Engineer: What is the target, and where is its site?

Analyst: It is a short-chain dehydrogenase from Burkholderia, possibly just one domain. The site spans loops, helices and strands, mixing charged side chains with small polar and nonpolar ones. All structures and binding effects here are computed, not measured, and may be mistaken.

Engineer: The target sequence is: MNDQSPVWFISGASSGLGRALADAVLERGRRAVVTARRPDSLSDLTGRYGERALASPLDVTDPASIASAVEQARSRFGAIDVLVNGAGCGYLAAI

The starting antibody Fv, numbered sequentially along each chain, is: VH: EVQLLESGGGLVQPGGSLRLSCAASGFTFSDYRMSWVRQAPGKGLELVSDILSKKYFHATYYSDSVKDRFTISRDDSKNTLYLQMNSLRAEDTAVYYCTVDINWTTTYWGQGTLVTVSS VL: DIQLTQSPSSLSASVGDRVTITCRASQSLDEYTGNYLHWYQQKPGKAPKLLIYRNSNLQSGVPSRFSGSGSGTDFTLTISSLQPEDFATYYCQHEGSDDVTFGGGTKVEIK

A model of the two together, with the target as the first chain:
């Protein structure tokens, strides 16, 4: 794993554009948290990219769900460097 | 063989509460997302709620029609899914089905349990 | 949310007829994004029975007269030669990474 590899957090990774972005990021050796309400749908992506990919449950309309997904990302990778709203919903604030 | 057996349905007045149970067997219960789906008399099917597997921390989702009134839960040690229904309304009258999707290829349904909300 | 529109809402047919039922999704369904289309049969007083999963795959034990086809937003269930036991209501279902929705149903009645 690249120690300085940016960590991407991609909401709506199950959507067409969000999924394509997630695949592109991971194929280039970056690390990504990919999200959906039903993240077991992303098992092909996490299986392909192993430890560089984390699938997390996320409901963007629920602050507790957002906080949990952010904590899972930080626990796994230590930080979030890039935040992308792939679901076409409102923008998620990040540090 | 996958089996799902719902229980706990019945007649209840508006504003009342009811708890449904679904006993599951034939698969590793903790590995799979579970759902409640309902069907009002003469109407179509509606997802009520999901609860994710242990891997995903049992995260839950609710349809807008039941949010804040219904609570889904599971006990993986007893292979049992629950639905706590509070503040029941006439429009909650339906047959409630317990479902599980195995590997996104096959969905299993229980036989359903009828909930009637009527004065 | 992905909405499904089934057509027709009901139809009358005779034993031996070829029946087609359509389901249109408000957005394209692509398995790459974890969005699947399934077909169910339901008889009165019974739970829905899966016929076709993931658009075109016949569930074990379902007669080969049932078939599913389509892609994108437009999907079709076909019964090639209607049998007496096929008079029922049929539902399409979207099972996705962010929601689960059902079509309004198509009731197939004896003519």
């Amino acid at each position: 794993m690249n120690d300085q590899s940016p960590v991407w957090f991609i909401s709506g990774a199950s959507s067409g554009l969000g999924r394509a972005l997630a695949d592109a990021v991971l194929e280039r050796g970056r690390r990504a948290v990919v999200t959906a309400r039903r993240p077991d749908s992303l098992s092909d992506l996490t299986g392909r990219y192993g430890e560089r990919a984390l699938a997390s449950p996320l409901d963007v309309t629920d602050p507790a769900s957002i906080a949990s997904a952010v904590e899972q990302a930080r626990s796994r990778f230590g930080a979030i460097d890039v935040l992308v709203n792939g679901a076409g919903c409102g923008y998620l604030a990040a540090i | 063989e996958v089996q799902l057996l719902e229980s706990g349905g019945g007649l209840v007045q508006p504003g009342g509460s009811l708890r449904l149970s679904c006993a599951a067997s034939g698969f590793t219960f903790s590995d799979y997302r579970m759902s409640w789906v309902r069907q009002a008399p003469g109407k179509g099917l509606e997802l009520v709620s999901d609860i994710l597997s242990k891997k995903y921390f049992h995260a839950t989702y609710y349809s807008d029609s039941v949010k804040d009134r219904f609570t889904i839960s599971r006990d993986d040690s007893k292979n049992t899914l629950y639905l706590q229904m509070n503040s029941l309304r006439a429009e909650d009258t339906a047959v409630y089905y317990c479902t599980v999707d195995i590997n996104w290829t096959t969905t299993y349904w229980g036989q359903g349990t009828l909930v009637t909300v009527s004065s | 949310d992905i909405q499904l529109t089934q057509s027709p809402s009901s139809l009358s047919a005779s034993v031996g007829d070829r029946v087609t039922i359509t389901c249109r999704a408000s957005q394209s369904l692509d398995e790459y994004t974890g969005n699947y289309l399934h077909w169910y049969q339901q008889k009165p007083g019974k739970a829905p029975k899966l016929l076709i999963y993931r658009n075109s795959n016949l569930q074990s034990g379902v007669p080969s007269r049932f078939s599913g086809s389509g892609s994108g937003t437009d999907f079709t269930l076909t019964i090639s030669s209607l049998q007496p036991e096929d008079f029922a209501t049929y539902y399409c279902q979207h099972e996705g990474s962010d929601d689960v929705t059902f079509g309004g149903g198509t009731k197939v009645e004896i003519k």

Is heavy-chain Arg33Asn with light-chain Tyr32Phe/Asp98Tyr harmful or helpful?

Analyst: Harmful, the predictions suggest. Heavy-chain Asn33 trades a salt bridge to target Asp40 for a hydrogen bond. Light-chain Phe32 lacks the hydroxyl that reached target Asp23, and Tyr98 gives up target Ser14 for Gly12, Ala13 and Ala36. The salt bridge from heavy-chain Asp50 to target Arg38 also goes.

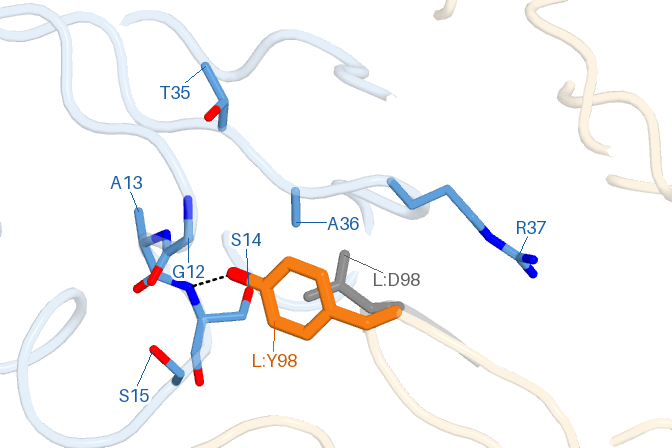
Light-chain Asp98Tyr near target Ser14 and Ala36, with the old side chain gray, the new orange and the target blue. Each close-up shows one of several predicted models, with close polar atoms joined by dashes; some don't hold up in repeat predictions, and the text doesn't count them.

Engineer: How does heavy-chain Arg33Asn/Trp104Arg alter recognition of the target?

Analyst: Predicted recognition improves, making this the parent sequence. In CDR-H1, Asn33 hydrogen-bonds to target Asp40 without putting a positive charge beside target Arg38. In CDR-H3, Arg104 loses tryptophan's hydrogen bond but still lies against target Asp40 and Ser41. Moving the charge plausibly eases repulsion.

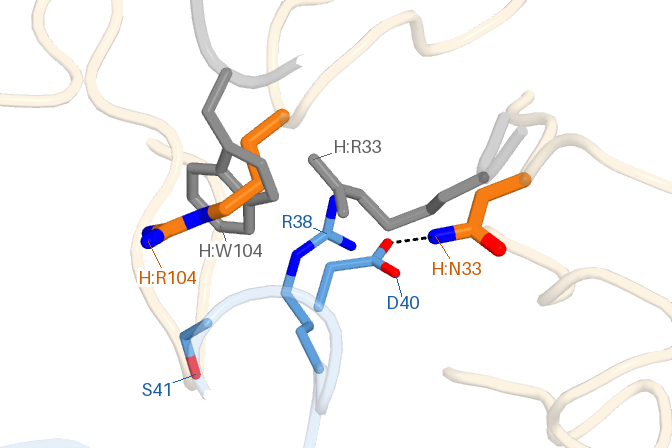
Heavy-chain Arg33Asn/Trp104Arg with target Arg38, Asp40 and Ser41.

Engineer: Does light-chain Gly96Ser/Ser97Thr improve on the parent sequence?

Analyst: No, predicted binding declines. In CDR-L3, Ser96 only grazes target Arg38, as glycine did, while Thr97 adds contacts with target Ser14, Ala36 and Ser41. Light-chain Tyr32 and Thr33 lose packing, perhaps offsetting those gains.

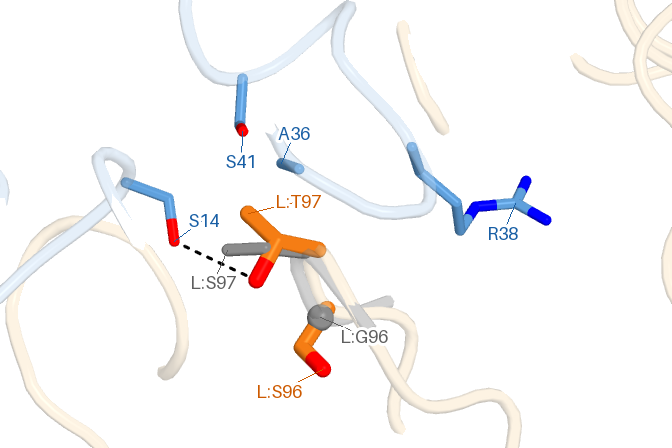
Light-chain Gly96Ser/Ser97Thr with target Ser14, Arg38 and Ser41.

Engineer: Does heavy-chain Tyr56Thr with light-chain Val100Ile give the target a stronger partner?

Analyst: No, a weaker one in the model. The CDR-H2 tyrosine covered target Pro39 and Pro57 and hydrogen-bonded to Asp40; the shorter threonine reaches only Pro39. Light-chain Ile100 gains packing against target Arg38, apparently too little to compensate.

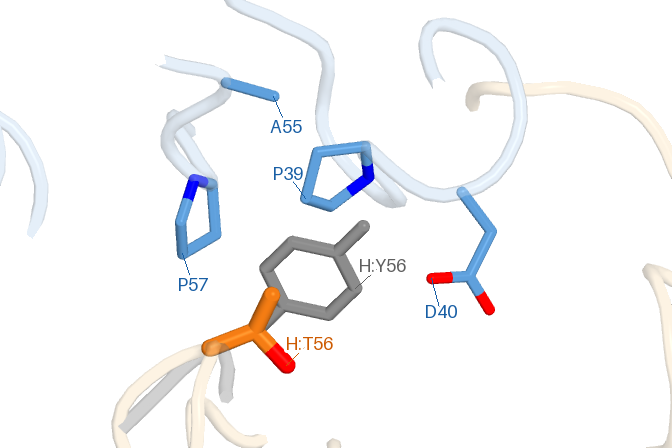
Heavy-chain Tyr56Thr with target Pro39, Asp40 and Pro57.

Engineer: What consequence does heavy-chain Asn33Arg/Asp101Tyr have?

Analyst: Computed binding weakens. Arg33 regains its salt bridge to target Asp40 but again sits beside the positive target Arg38, and heavy-chain Arg104 stops packing against Asp40. Neither residue at position 101 makes lasting contact.

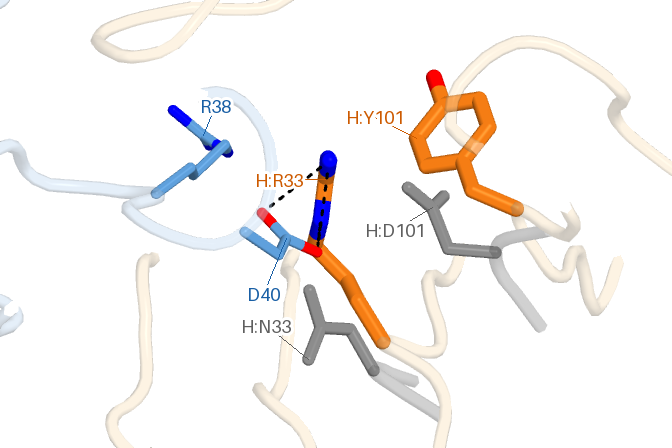
Heavy-chain Asn33Arg/Asp101Tyr with target Arg38 and Asp40.

Engineer: What would you anticipate from heavy-chain Leu52Ile/Phe57Glu with light-chain Ser97Leu?

Analyst: A large predicted decline. Heavy-chain Ile52 leaves target Pro39 and Pro57 for Arg38, and Glu57 hardly reaches target Gln72, where the ring rested. Light-chain Leu97 gains packing but loses a backbone hydrogen bond with target Arg38.

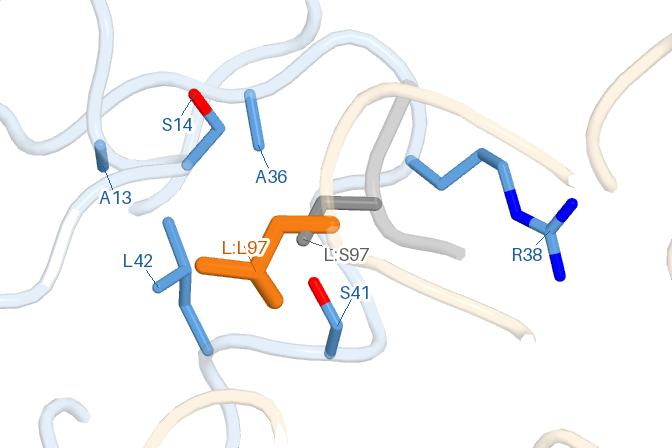
Light-chain Ser97Leu with target Ser14, Arg38, Ser41 and Leu42.

Engineer: Is heavy-chain Asp50Ser with light-chain Tyr32Leu helpful or harmful?

Analyst: Very harmful, by prediction. Neutral heavy-chain Ser50 cannot keep the salt bridge to target Arg38, and light-chain Leu32, in CDR-L1, only brushes target Arg19, against which tyrosine lay. Either loss could matter.

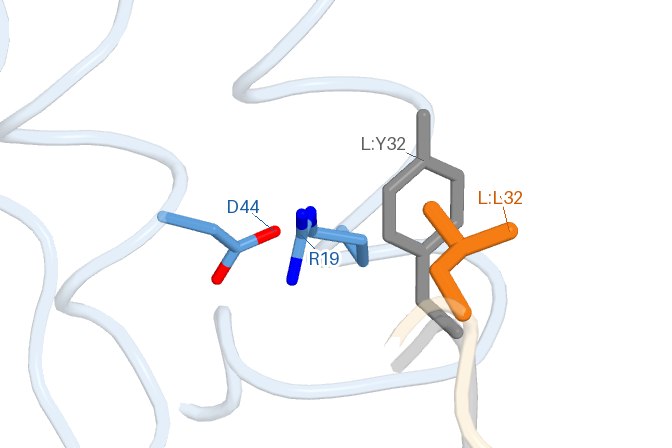
Light-chain Tyr32Leu with target Arg19 and Asp44.

Engineer: How is recognition affected by heavy-chain Asn33Lys/Thr105Val with light-chain Glu95Tyr?

Analyst: Modelled recognition worsens sharply. Heavy-chain Lys33, like arginine, pairs with target Asp40 but brings positive charge near Arg38. The other mutated positions make no lasting contact before or after, while heavy-chain Leu52 and Tyr56 slip off target Pro57.

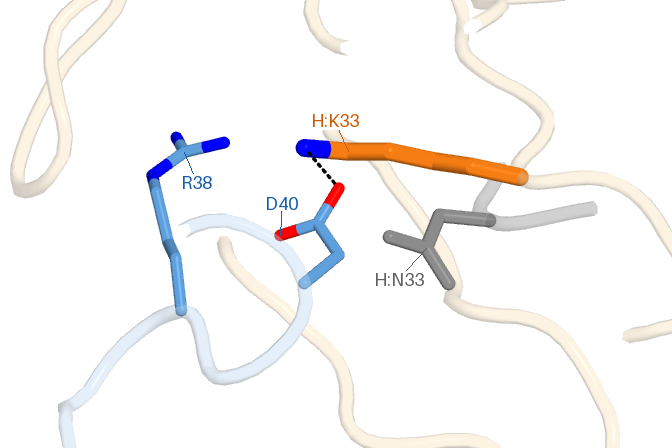
Heavy-chain Asn33Lys with target Arg38 and Asp40.

Engineer: Does the candidate with heavy-chain Arg104Lys and light-chain Glu95Thr bind better than the parent sequence?

Analyst: No, predicted binding falls. Heavy-chain Lys104 leaves target Asp40 and Ser41 to hydrogen-bond with Ser43, so charge alone may not replace arginine's broad, flat tip. Light-chain Thr95 scarcely reaches target Arg38.

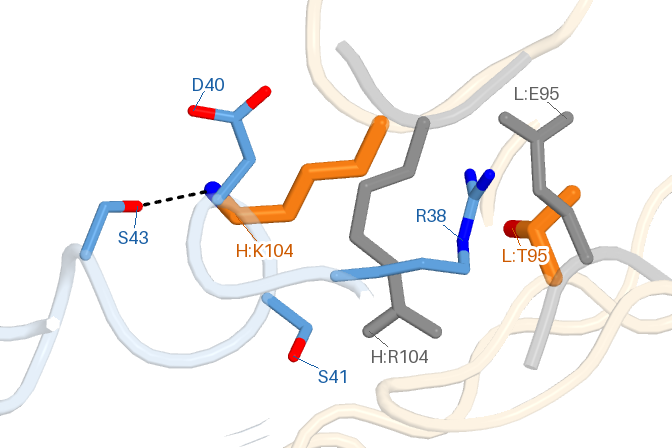
Heavy-chain Arg104Lys and light-chain Glu95Thr with target Arg38, Asp40 and Ser43.

Engineer: Does heavy-chain Tyr32His/Ile102Glu with light-chain Glu95Arg make a stronger partner?

Analyst: Yes, a stronger one by prediction, and it becomes the parent sequence. Light-chain Arg95 forms a salt bridge to target Asp40 where glutamate had no stable contact, despite nearing target Arg38. Heavy-chain Tyr56 and Phe57 gain packing on target Ala55 and Leu54 respectively, though some contact with Pro57 goes. Neither heavy-chain mutation engages the target, but both could act indirectly.

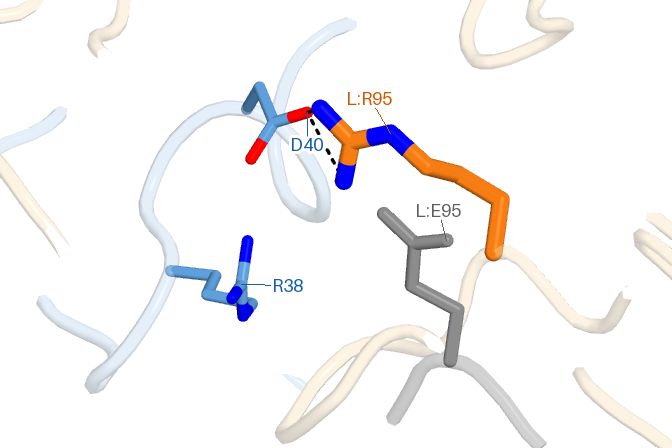
Light-chain Glu95Arg with target Arg38 and Asp40.

Engineer: What does light-chain Thr33Met/Arg95Tyr do to binding?

Analyst: Computed binding becomes much weaker. Met33 touches target Asp44 as threonine did. Tyr95 rests against target Arg38 but cannot form the salt bridge to Asp40, a likely cost.

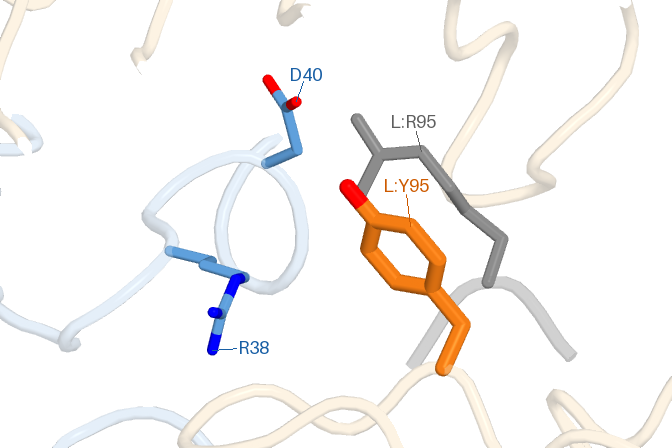
Light-chain Arg95Tyr with target Arg38 and Asp40.

Engineer: What would you expect from heavy-chain Asn33Glu with light-chain Tyr36Ile?

Analyst: A steep predicted decline. Heavy-chain Glu33 pairs with target Arg38 but puts negative charge beside Asp40, mirroring the problem with lysine. Heavy-chain Leu52 and Phe57 lose packing too. Light-chain position 36 has no lasting contact either way.

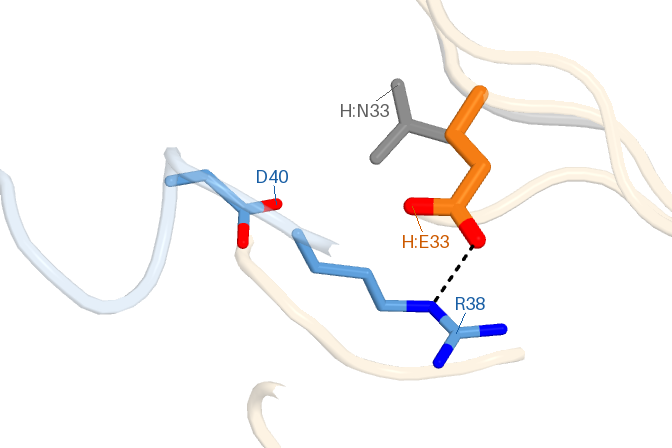
Heavy-chain Asn33Glu with target Arg38 and Asp40, the old binder overlaid on the new pose.

Engineer: Is heavy-chain Asn33Phe/Tyr56Arg harmful or helpful?

Analyst: Very harmful, the model suggests. Phenylalanine cannot supply asparagine's hydrogen bond to target Asp40, and arginine replaces a ring that covered target Pro39, Asp40 and Ala55. The candidate's placement is too uncertain to describe new contacts.

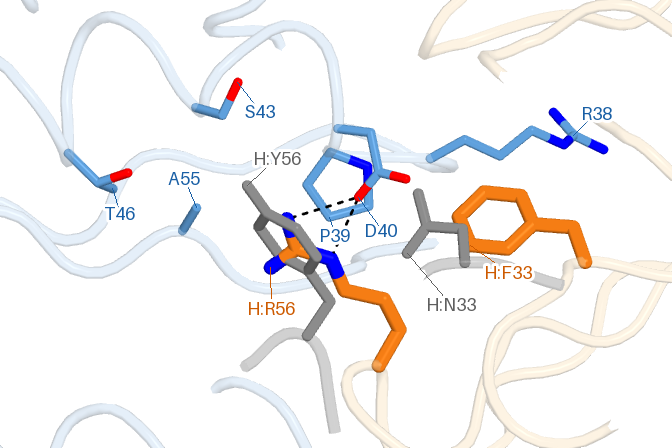
Heavy-chain Asn33Phe/Tyr56Arg with target Arg38, Pro39, Asp40 and Ala55.

Engineer: How does heavy-chain Lys55Val/Phe57Ser change recognition?

Analyst: Predicted recognition worsens greatly. Lys55 hydrogen-bonded to target Thr46, and Phe57 lay across target Leu54, Pro57 and Gln72. Neither smaller replacement holds a contact, probably leaving that largely nonpolar patch uncovered.

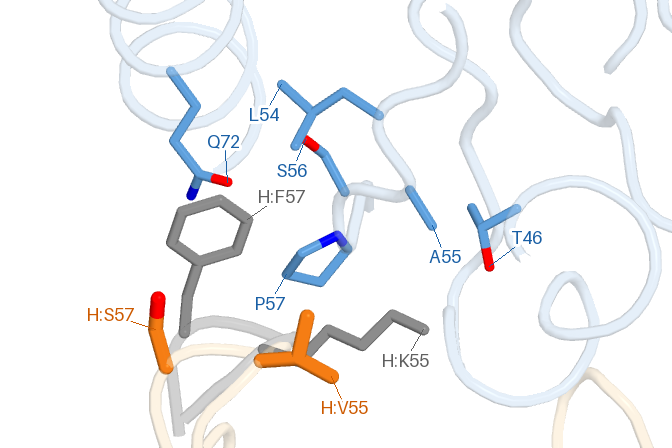
Heavy-chain Lys55Val/Phe57Ser with target Thr46, Leu54, Pro57 and Gln72.

Engineer: Does heavy-chain Tyr56Trp/Ala59Phe improve on the parent sequence?

Analyst: No, predicted binding drops steeply. Trp56 keeps tyrosine's contacts and adds target Ser43, while Phe59 meets target Pro57 as alanine did. Heavy-chain Phe57 loses target Leu54, so crowding is possible, but the contacts hardly explain so large a drop.

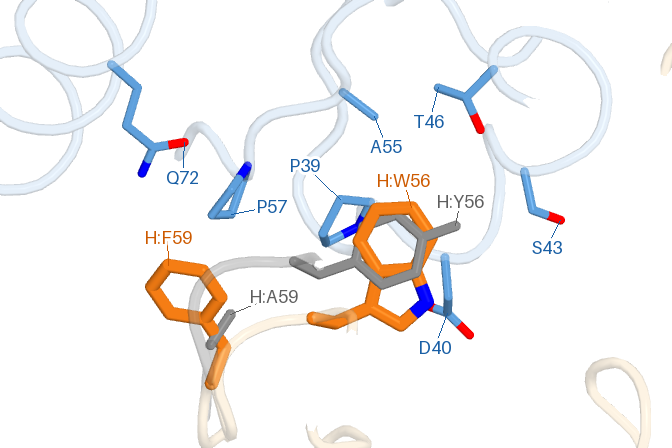
Heavy-chain Tyr56Trp/Ala59Phe with target Pro39, Ser43 and Pro57.

Engineer: Does heavy-chain Thr105Ser with light-chain Asp30Asn/Tyr36Ile give the target a stronger partner?

Analyst: Yes, a stronger one in the model, and it becomes the parent sequence. None of these positions makes lasting contact before or after, so the effect is presumably indirect. Heavy-chain Arg104 gains a salt bridge and a hydrogen bond to target Asp40, and light-chain Arg95 no longer crowds target Arg38. Tyr36Ile also appeared in a much poorer candidate, and its own effect is unknown.

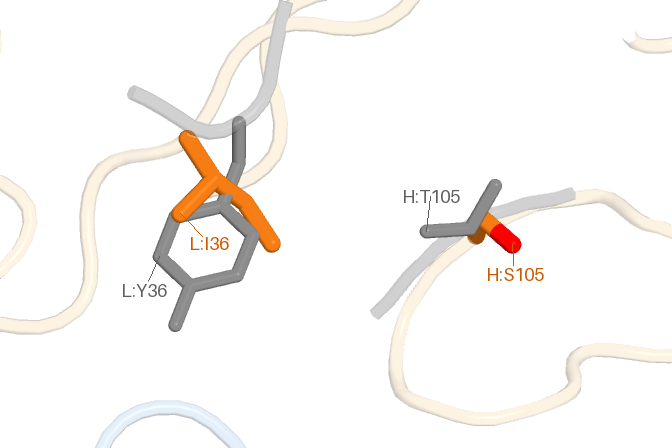
Heavy-chain Thr105Ser and light-chain Tyr36Ile, with no target residue close enough to draw.

Engineer: Which candidate is best overall?

Analyst: That one, predicted to bind far better than the start, with a confidently modelled interface. It carries heavy-chain Tyr32His/Arg33Asn/Ile102Glu/Trp104Arg/Thr105Ser and light-chain Asp30Asn/Tyr36Ile/Glu95Arg.

Its sequence is: VH: EVQLLESGGGLVQPGGSLRLSCAASGFTFSDHNMSWVRQAPGKGLELVSDILSKKYFHATYYSDSVKDRFTISRDDSKNTLYLQMNSLRAEDTAVYYCTVDENRSTTYWGQGTLVTVSS VL: DIQLTQSPSSLSASVGDRVTITCRASQSLNEYTGNILHWYQQKPGKAPKLLIYRNSNLQSGVPSRFSGSGSGTDFTLTISSLQPEDFATYYCQHRGSDDVTFGGGTKVEIK

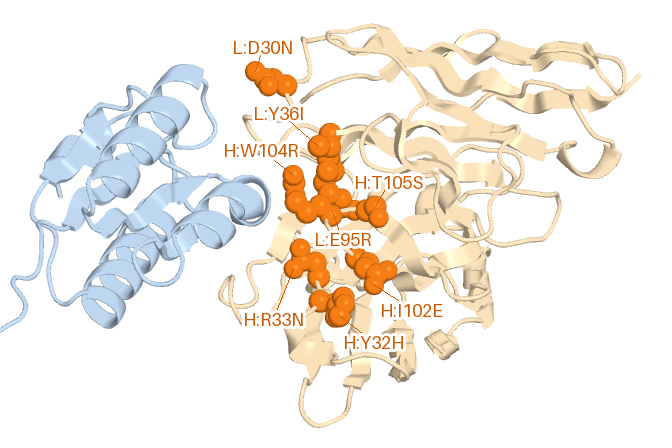
The final complex, target pale blue and binder pale orange, with side chains that differ from the start as orange spheres.

Engineer: What does this target want from a binder?

Analyst: The predictions favor giving target Arg38 and Asp40 separate partners: acidic heavy-chain Asp50 for the first, basic heavy-chain Arg104 for the second, and neutral, polar heavy-chain Asn33 near both. They also favor light-chain Arg95, although its salt bridge is not among the final model's steady contacts.

Heavy-chain Leu52, Tyr56, Phe57 and small Ala59 provide nonpolar cover for the target surface around Pro39 and Pro57. Light-chain Tyr32 offers a ring and hydroxyl to target Arg19 and Asp23, while small light-chain Ser97 hydrogen-bonds to target Ser14 and Arg38.

Since mutations always came together, these preferences are inferences. The predictions argue against either charge at heavy-chain position 33, losing the CDR-H2 rings, and adding bulk simply to gain contacts.